# Redesigning a minibinder for a bacterial HxlR-type protein

The target is a bacterial HTH hxlR-type domain-containing protein.

Target sequence: MTLSDIDFPTPGEGDDCRMVREILDLIGDKWTLYIIATLKDGPVRFNELRRRIDGISQRMLTINLRSLERDGLVKRTLFPTIPPRVDYELTDVGRTLLAPVMTLVTWANSNQENIKGARIRYDAS

Starting binder: PDNLTKKEKMAKWLAAAAVQKREVRKYKRENGDPEAVAKFKAAIKDGMNNVLYYYFGSEDIDVEKDPEVQKLWNDFKRFLKQ

In silico complex, binder last:
Amino acid sequence: MTLSDIDFPTPGEGDDCRMVREILDLIGDKWTLYIIATLKDGPVRFNELRRRIDGISQRMLTINLRSLERDGLVKRTLFPTIPPRVDYELTDVGRTLLAPVMTLVTWANSNQENIKGARIRYDAS
Amino acid sequence: PDNLTKKEKMAKWLAAAAVQKREVRKYKRENGDPEAVAKFKAAIKDGMNNVLYYYFGSEDIDVEKDPEVQKLWNDFKRFLKQ
């Protein structure tokens, strides 16, 4: 598949085009990408997610986790143990997003020095 | 799905808290090491904080500012300091 095979939704083309756009809006949010990447190795507790995602507030983490749950990408489980435990984890569908998300992360890691250099040149012009 | 009203969520959280309070009291009676008791209480606090967000974490409720939710949490923290 080439980039020319990708057809981005346009206004007024119907519900299928809108749905793809909404999914892309979700994935295009940095908190969503960080949450998905953080969940790659299995269930994670809420406070661990907050600690591992630098700069996210409790409120913003909750909103993003709820949005991902609504779209069937994340699930939460309450274990009524002593002490109790709440885990968040990717659903089977949510795990299919790991490959594209981790590809983006890898790209960012590989290109961070190039981007830093470009910023320095831009800011010095 | 989260079909529960706020009052129902509060009742669920309080029921979970009651179980945890009984276990803290039991642990304190059975253990003479203050460090072990403090560590157990810290684990209970962390767990019940996670349950707080499980029930009340939504766009409609700001857990850190909602007076009813904060009263539940502050009462539980006060219990742990006993």
């Amino acid at each position: 598949m080439t980039l020319s095979d990708i057809d981005f939704p346009t206004p007024g083309e119907g519900d299928d085009c809108r749905m793809v756009r909404e999914i892309l809006d979700l994935i295009g949010d940095k908190w969503t990408l960080y949450i998905i990447a953080t969940l790659k190795d299995g269930p994670v507790r809420f406070n661990e997610l907050r600690r591992r995602i630098d700069g996210i507030s409790q409120r913003m983490l909750t909103i993003n986790l709820r949005s991902l749950e609504r779209d069937g990408l994340v699930k939460r489980t309450l274990f009524p143990t002593i002490p109790p435990r709440v885990d968040y984890e990717l659903t089977d569908v949510g795990r299919t997003l790991l490959a594209p998300v981790m590809t983006l992360v890898t790209w960012a890691n590989s290109n961070q020095e190039n981007i830093k250099g470009a910023r320095i040149r831009y800011d010095a012009s | 799905p989260d079909n529960l009203t706020k009052k129902e969520k509060m009742a669920k959280w309080l029921a979970a808290a009651a179980v945890q309070k009984r276990e803290v009291r039991k642990y304190k009676r059975e253990n003479g090491d203050p460090e072990a008791v403090a560590k157990f209480k810290a684990a209970i606090k962390d767990g019940m904080n996670n349950v707080l967000y499980y029930y009340f974490g939504s766009e409609d409720i700001d857990v850190e500012k909602d007076p009813e939710v904060q009263k539940l949490w502050n009462d539980f923290k006060r219990f742990l300091k006993q």

Every structure and binding outcome here is computed, not measured.

1. Problem: The binder's loop residue Glu64 only grazes the target's Arg50 and Gln58. Does Glu64Asp leave binding intact? Solution: Yes, predicted binding is essentially untouched, and the starting design remains the running best. The shorter aspartate still brushes Gln58, and the lost reach probably matters little at this fringe.

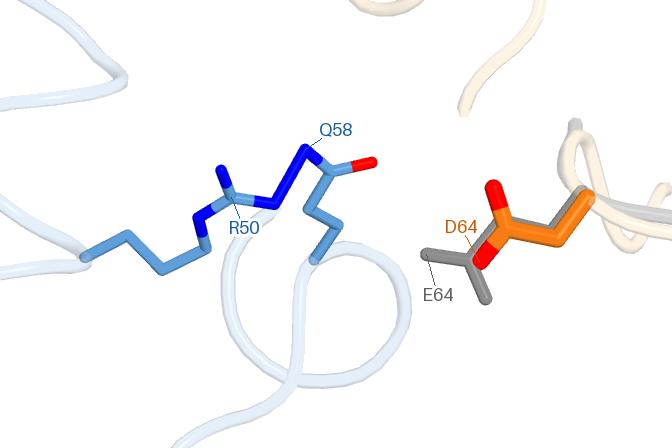
Glu64Asp, with the old side chain in gray, the new one in orange, and target Arg50 and Gln58 in blue. The close-ups each come from a single predicted structure, whose polar contacts are dashed; only those that persist from model to model count as bonds in the text.

2. Problem: Gly47, in the binder's second helix, lightly touches target Pro84. Is the Gly47Lys mutant likely to gain or lose affinity? Solution: It is predicted to lose a great deal, and is dropped. The complex cannot be modelled reliably, so the new contacts are unknown. Possibly the helix lies too close to the target here to fit a long side chain.

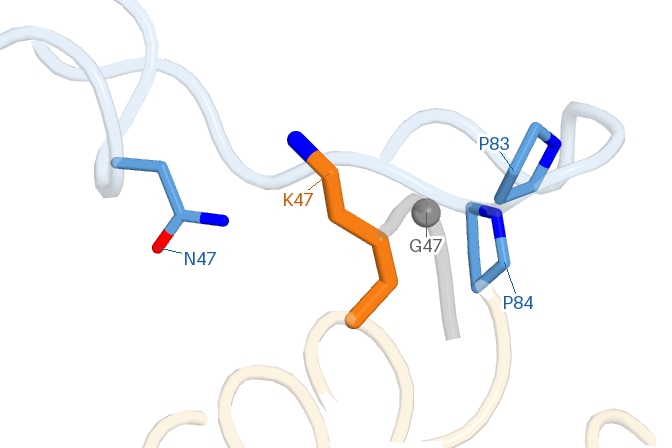
Gly47Lys, with target Asn47, Pro83 and Pro84.

3. Problem: Val51, on the same helix, rests against target Leu78 and Pro84. Would you expect Val51Phe to destabilise the complex? Solution: Yes, the modelled complex is strongly destabilised, so valine stays. The ring keeps both contacts and adds target Val86, but binder Met48 loses Pro84, binder Asn50 loses Val86, and binder Tyr54 loses its backbone hydrogen bond to target Arg76. The extra bulk seems to displace its neighbours.

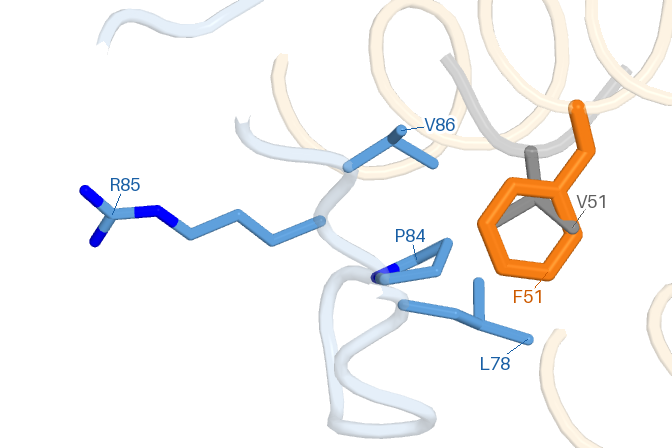
Val51Phe, with target Leu78, Pro84, Arg85 and Val86.

4. Problem: Glu59, in a binder loop, leans on target Ile63. Would Glu59Lys tighten or loosen the grip? Solution: Neither, the prediction suggests, and the change is not kept. Lysine still meets Ile63 and adds a hydrogen bond to target Ser67, while binder Asn50 and Tyr53 trade some contacts for others. The sign of the charge here appears unimportant.

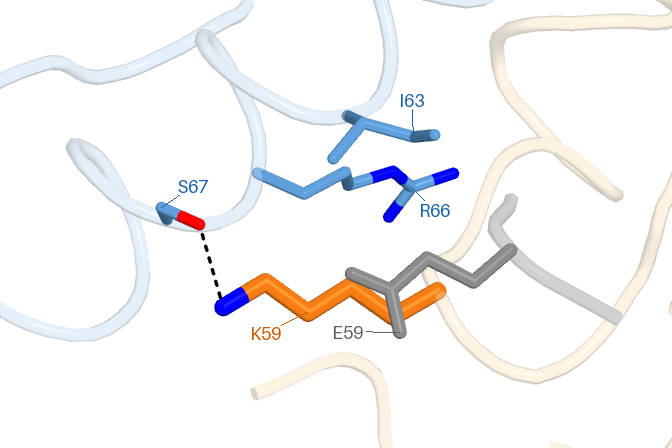
Glu59Lys, with target Ile63, Arg66 and Ser67.

5. Problem: Tyr54, in the binder's second helix, lies against target Arg76, Leu78 and Val86, with its backbone hydrogen-bonded to Arg76. Does Tyr54Gln bind better or worse than the running best? Solution: Far worse, as modelled, so tyrosine stays. Glutamine gains hydrogen bonds to target Arg66 and Tyr88 but gives up the packing against Arg76 and Leu78, and binder Val51 also loses Leu78. Polar links apparently cannot replace a broad ring covering these strands.

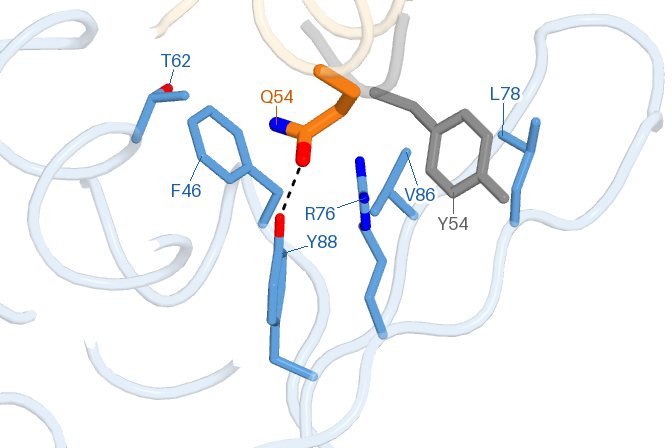
Tyr54Gln, with target Phe46, Thr62, Arg76, Leu78, Val86 and Tyr88.

6. Problem: Ala43, in the binder's second helix, just reaches target Pro83. Following Ala43Glu, how does the binder compare with the running best? Solution: It is predicted to bind comparably, and alanine is retained. Glutamate makes the same faint contact, which suggests there is room for it but no partner for its charge.

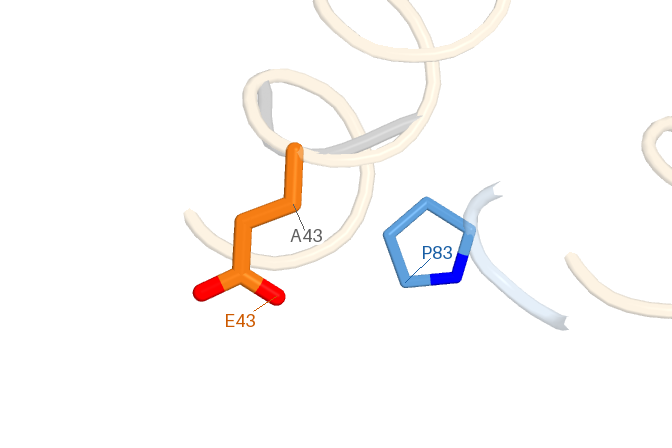
Ala43Glu beside target Pro83, with the old binder laid onto the new pose.

7. Problem: Asn50, in the binder's second helix, hydrogen-bonds to target Asn47 and touches target Val86. Does Asn50Asp leave binding intact? Solution: Yes, and it improves predicted binding, making this mutant the running best. Aspartate keeps both contacts and forms a salt bridge with target Arg45. Elsewhere, the backbone of binder Tyr53 bonds to target Arg66 and binder Asp62 meets target Arg59, though binder Val51 loses target Leu78. The likely benefit is a complementary charge added with almost no change in shape.

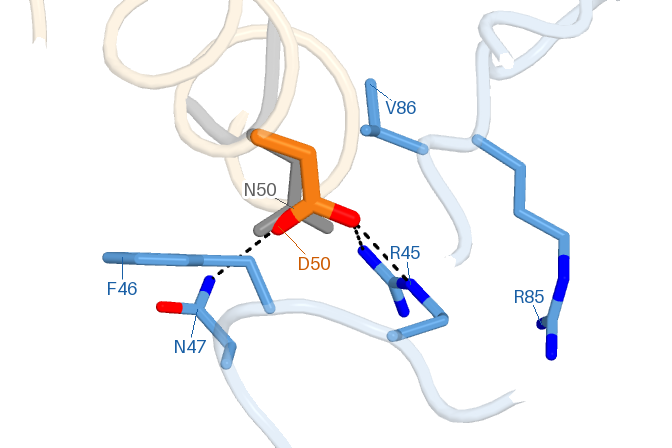
Asn50Asp, with target Arg45, Phe46, Asn47, Arg85 and Val86.

8. Problem: Binder Asp50 now engages target Arg45, Asn47 and Val86. Is the Asp50Glu mutant likely to gain or lose affinity? Solution: It is predicted to gain affinity, and becomes the running best. Glutamate keeps the salt bridge and hydrogen bond, nestles against all three residues plus target Phe46, and adds hydrogen bonds to the backbones of Asn47 and Val86. One extra methylene probably lets the carboxylate reach backbone groups that aspartate cannot.

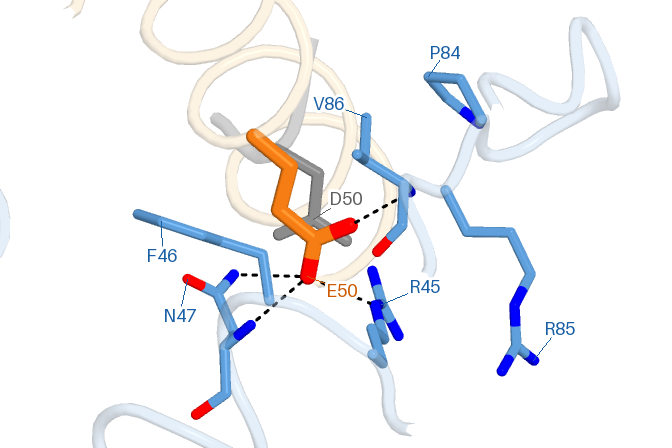
Asp50Glu, with target Arg45, Phe46, Asn47, Pro84, Arg85 and Val86.

9. Problem: In the running best, loop residue Glu59 has no lasting contact with the target. Would you expect Glu59Tyr to destabilise the complex? Solution: No, computed stability stays about the same, and glutamate remains. Tyrosine settles against target Ile63, while binder Tyr53 exchanges its backbone hydrogen bond to target Arg66 for a bond to target Gln58. Touching Ile63 seems to be worth little.

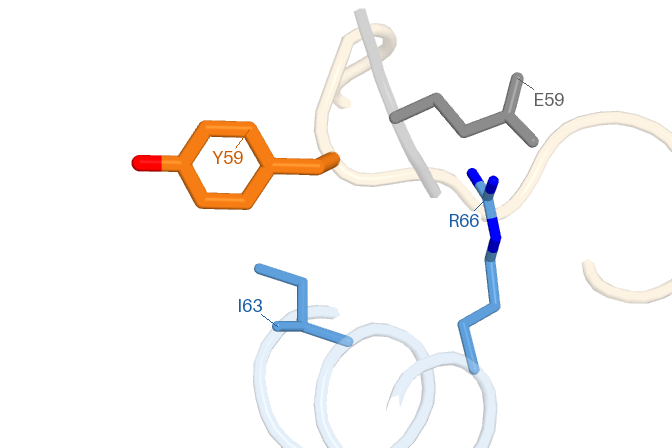
Glu59Tyr, with target Ile63 and Arg66.

10. Problem: Glu23, in the binder's first helix, sits against target Ile82. Would Glu23Gln tighten or loosen the grip? Solution: Neither is predicted, so the running best stands. Glutamine makes the same contact, presumably because a nonpolar isoleucine responds to the shape the two side chains share more than to their charge.

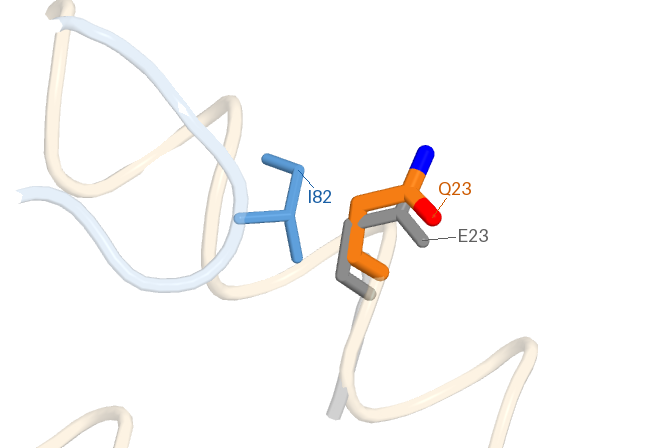
Glu23Gln, with target Ile82.

11. Problem: Asn49, in the binder's second helix, hydrogen-bonds to target Gln58. Does Asn49Gln bind better or worse than the running best? Solution: Neither; modelled binding looks about equal, and asparagine stays. The longer amide only skims Gln58, but binder Tyr53 picks up a hydrogen bond to that residue, which may offset the loss.

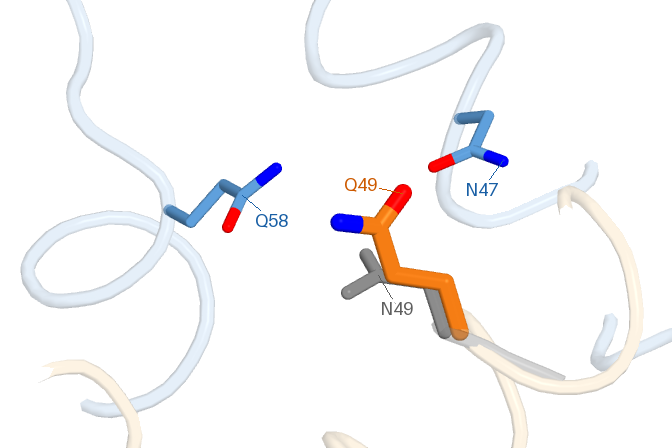
Asn49Gln, with target Asn47 and Gln58.

12. Problem: Tyr53, on the same helix, presses against target Phe46 and Gln58, and its backbone bonds to target Arg66. Following Tyr53His, how does the binder compare with the running best? Solution: It is expected to bind comparably, and the change is set aside. Histidine preserves those contacts and hydrogen-bonds to target Thr62, while binder Glu64 gains a bond to Gln58. A smaller aromatic ring appears sufficient, though the added bonds bring no clear gain.

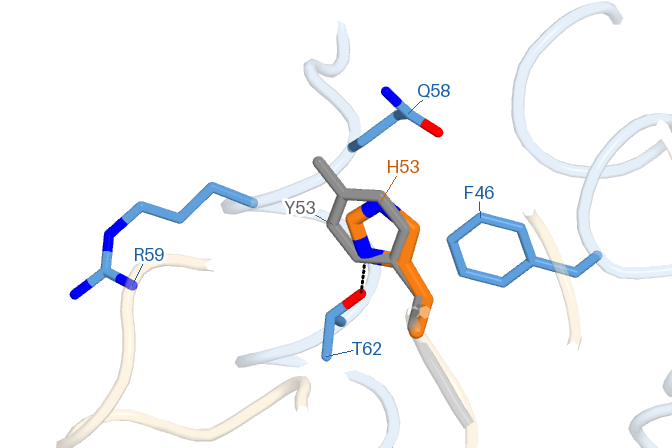
Tyr53His, with target Phe46, Gln58, Arg59 and Thr62.

13. Problem: Phe40, in the binder's second helix, rests on target Ile82. Does Phe40Leu leave binding intact? Solution: Yes, predicted binding is essentially unchanged, and phenylalanine is retained. Leucine makes no consistent contact with the target, so the ring's contribution is probably minor.

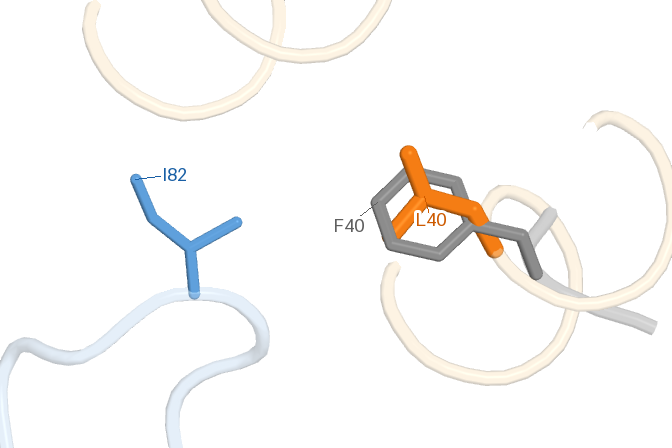
Phe40Leu, with target Ile82.

14. Problem: The binder's loop residue Glu64 now brushes only target Gln58. Is the Glu64Lys mutant likely to gain or lose affinity? Solution: Likely neither; predicted affinity holds, and the running best is unchanged. Lysine touches Gln58 just as faintly, and binder Asp2 ends up near the like-charged target Glu69 at no evident cost. As with aspartate, this position seems too peripheral to matter.

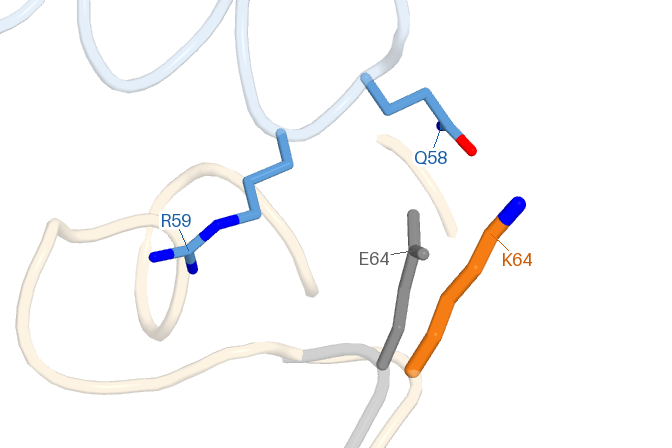
Glu64Lys, with target Gln58 and Arg59.

15. Problem: Ser58, in a binder loop, makes glancing contact with target Thr62 and Arg66. Would you expect Ser58Ala to destabilise the complex? Solution: No, modelled stability is about the same, and serine stays. Alanine keeps both light contacts, although binder Tyr53 loses its backbone bond to Arg66. Neither that bond nor the serine hydroxyl looks essential.

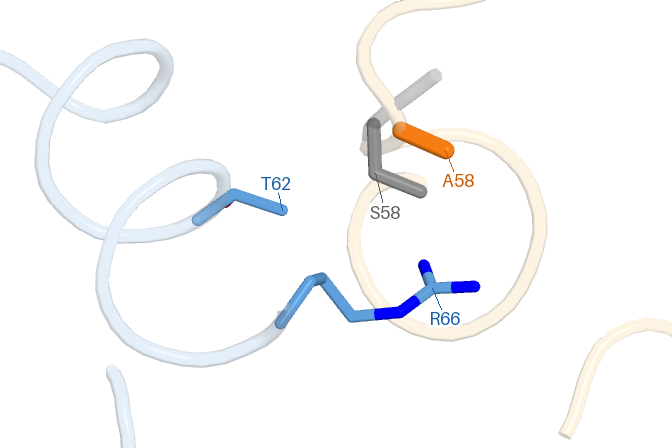
Ser58Ala, with target Thr62 and Arg66.

16. Problem: Binder Ser58 still sits at the edge of target Thr62 and Arg66. Would Ser58Gly tighten or loosen the grip? Solution: Neither, by the prediction, so serine stays again. Glycine grazes target Arg59 and Arg66, which suggests that this position needs no side chain at all.

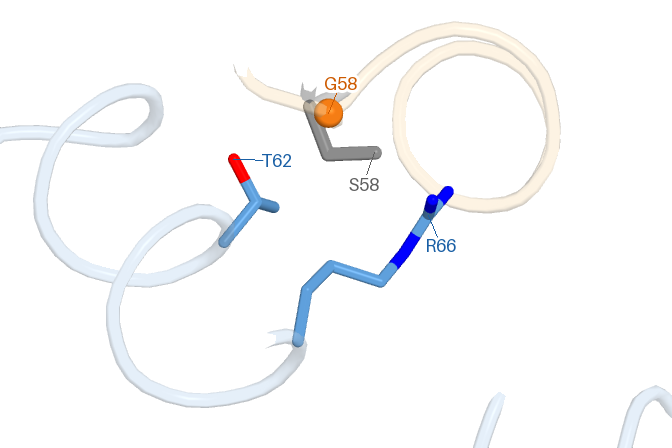
Ser58Gly, with target Thr62 and Arg66.

17. Problem: Gln20, in the binder's first helix, hydrogen-bonds to the backbone of target Thr81 and touches target Pro84. Does Gln20Leu bind better or worse than the running best? Solution: Neither; computed binding looks about equal, and the change is not kept. Leucine gives up the hydrogen bond but lies against both Pro84 and target Ile82, plausibly an even trade of polar for nonpolar contact.

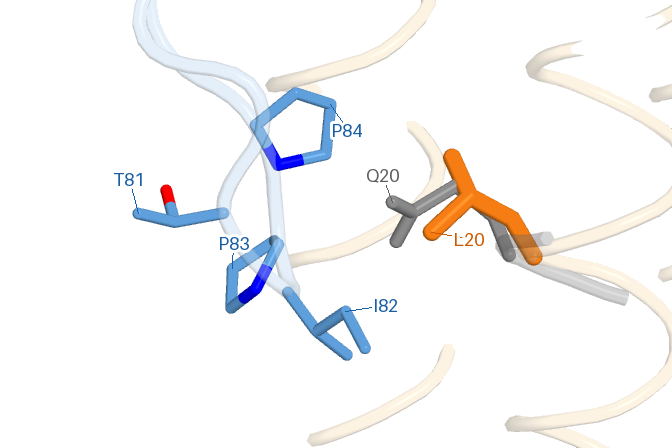
Gln20Leu, with target Thr81, Ile82, Pro83 and Pro84.

18. Problem: Binder Glu50 pairs with target Arg45, touches target Phe46, and hydrogen-bonds to target Asn47 and Val86. Following Glu50Tyr, how does the binder compare with the running best? Solution: It is predicted to bind far worse, so glutamate stays. The ring meets Phe46, Asn47 and target Gln58, but the salt bridge and hydrogen bonds vanish. Binder Asp46 and Tyr53 also lose contacts, and binder Asp2 and Lys9 approach like charges on the target. The site probably needs a carboxylate and accommodates a bulky ring poorly.

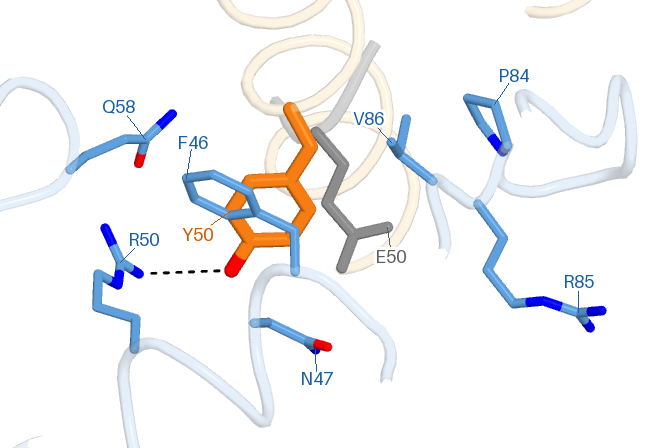
Glu50Tyr, with target Phe46, Asn47, Arg50, Gln58, Pro84, Arg85 and Val86.

The best design overall is mutant 8. It differs from the start only by Asn50Glu, reached by way of aspartate, and is predicted to bind far better, with a confidently modelled interface.

Final binder: PDNLTKKEKMAKWLAAAAVQKREVRKYKRENGDPEAVAKFKAAIKDGMNEVLYYYFGSEDIDVEKDPEVQKLWNDFKRFLKQ

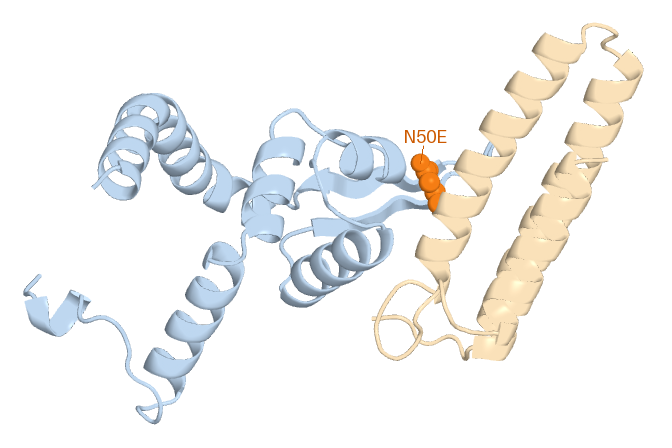
The whole final complex, with the target in pale blue, the binder in pale orange and the Asn50Glu side chain as orange spheres.

So what does this target want from a binder? The predictions favor an interface carried by the binder's second helix, with glutamate at position 50 pairing with target Arg45 and reaching the backbones of target Asn47 and Val86. Both charge and length seem to count, since aspartate falls between asparagine and glutamate. Around that anchor, they favor glycine at binder position 47, a compact valine at 51, and tyrosine at 54 to cover target Arg76, Leu78 and Val86. At binder position 53, either tyrosine or histidine serves.

The changes to avoid, as modelled, are lysine at binder position 47, a large ring at 50 or 51, and glutamine in place of the ring at 54. Binder positions 20, 23, 40, 43, 49, 58, 59 and 64 tolerate the changes tried, but none of those changes brings a clear predicted gain.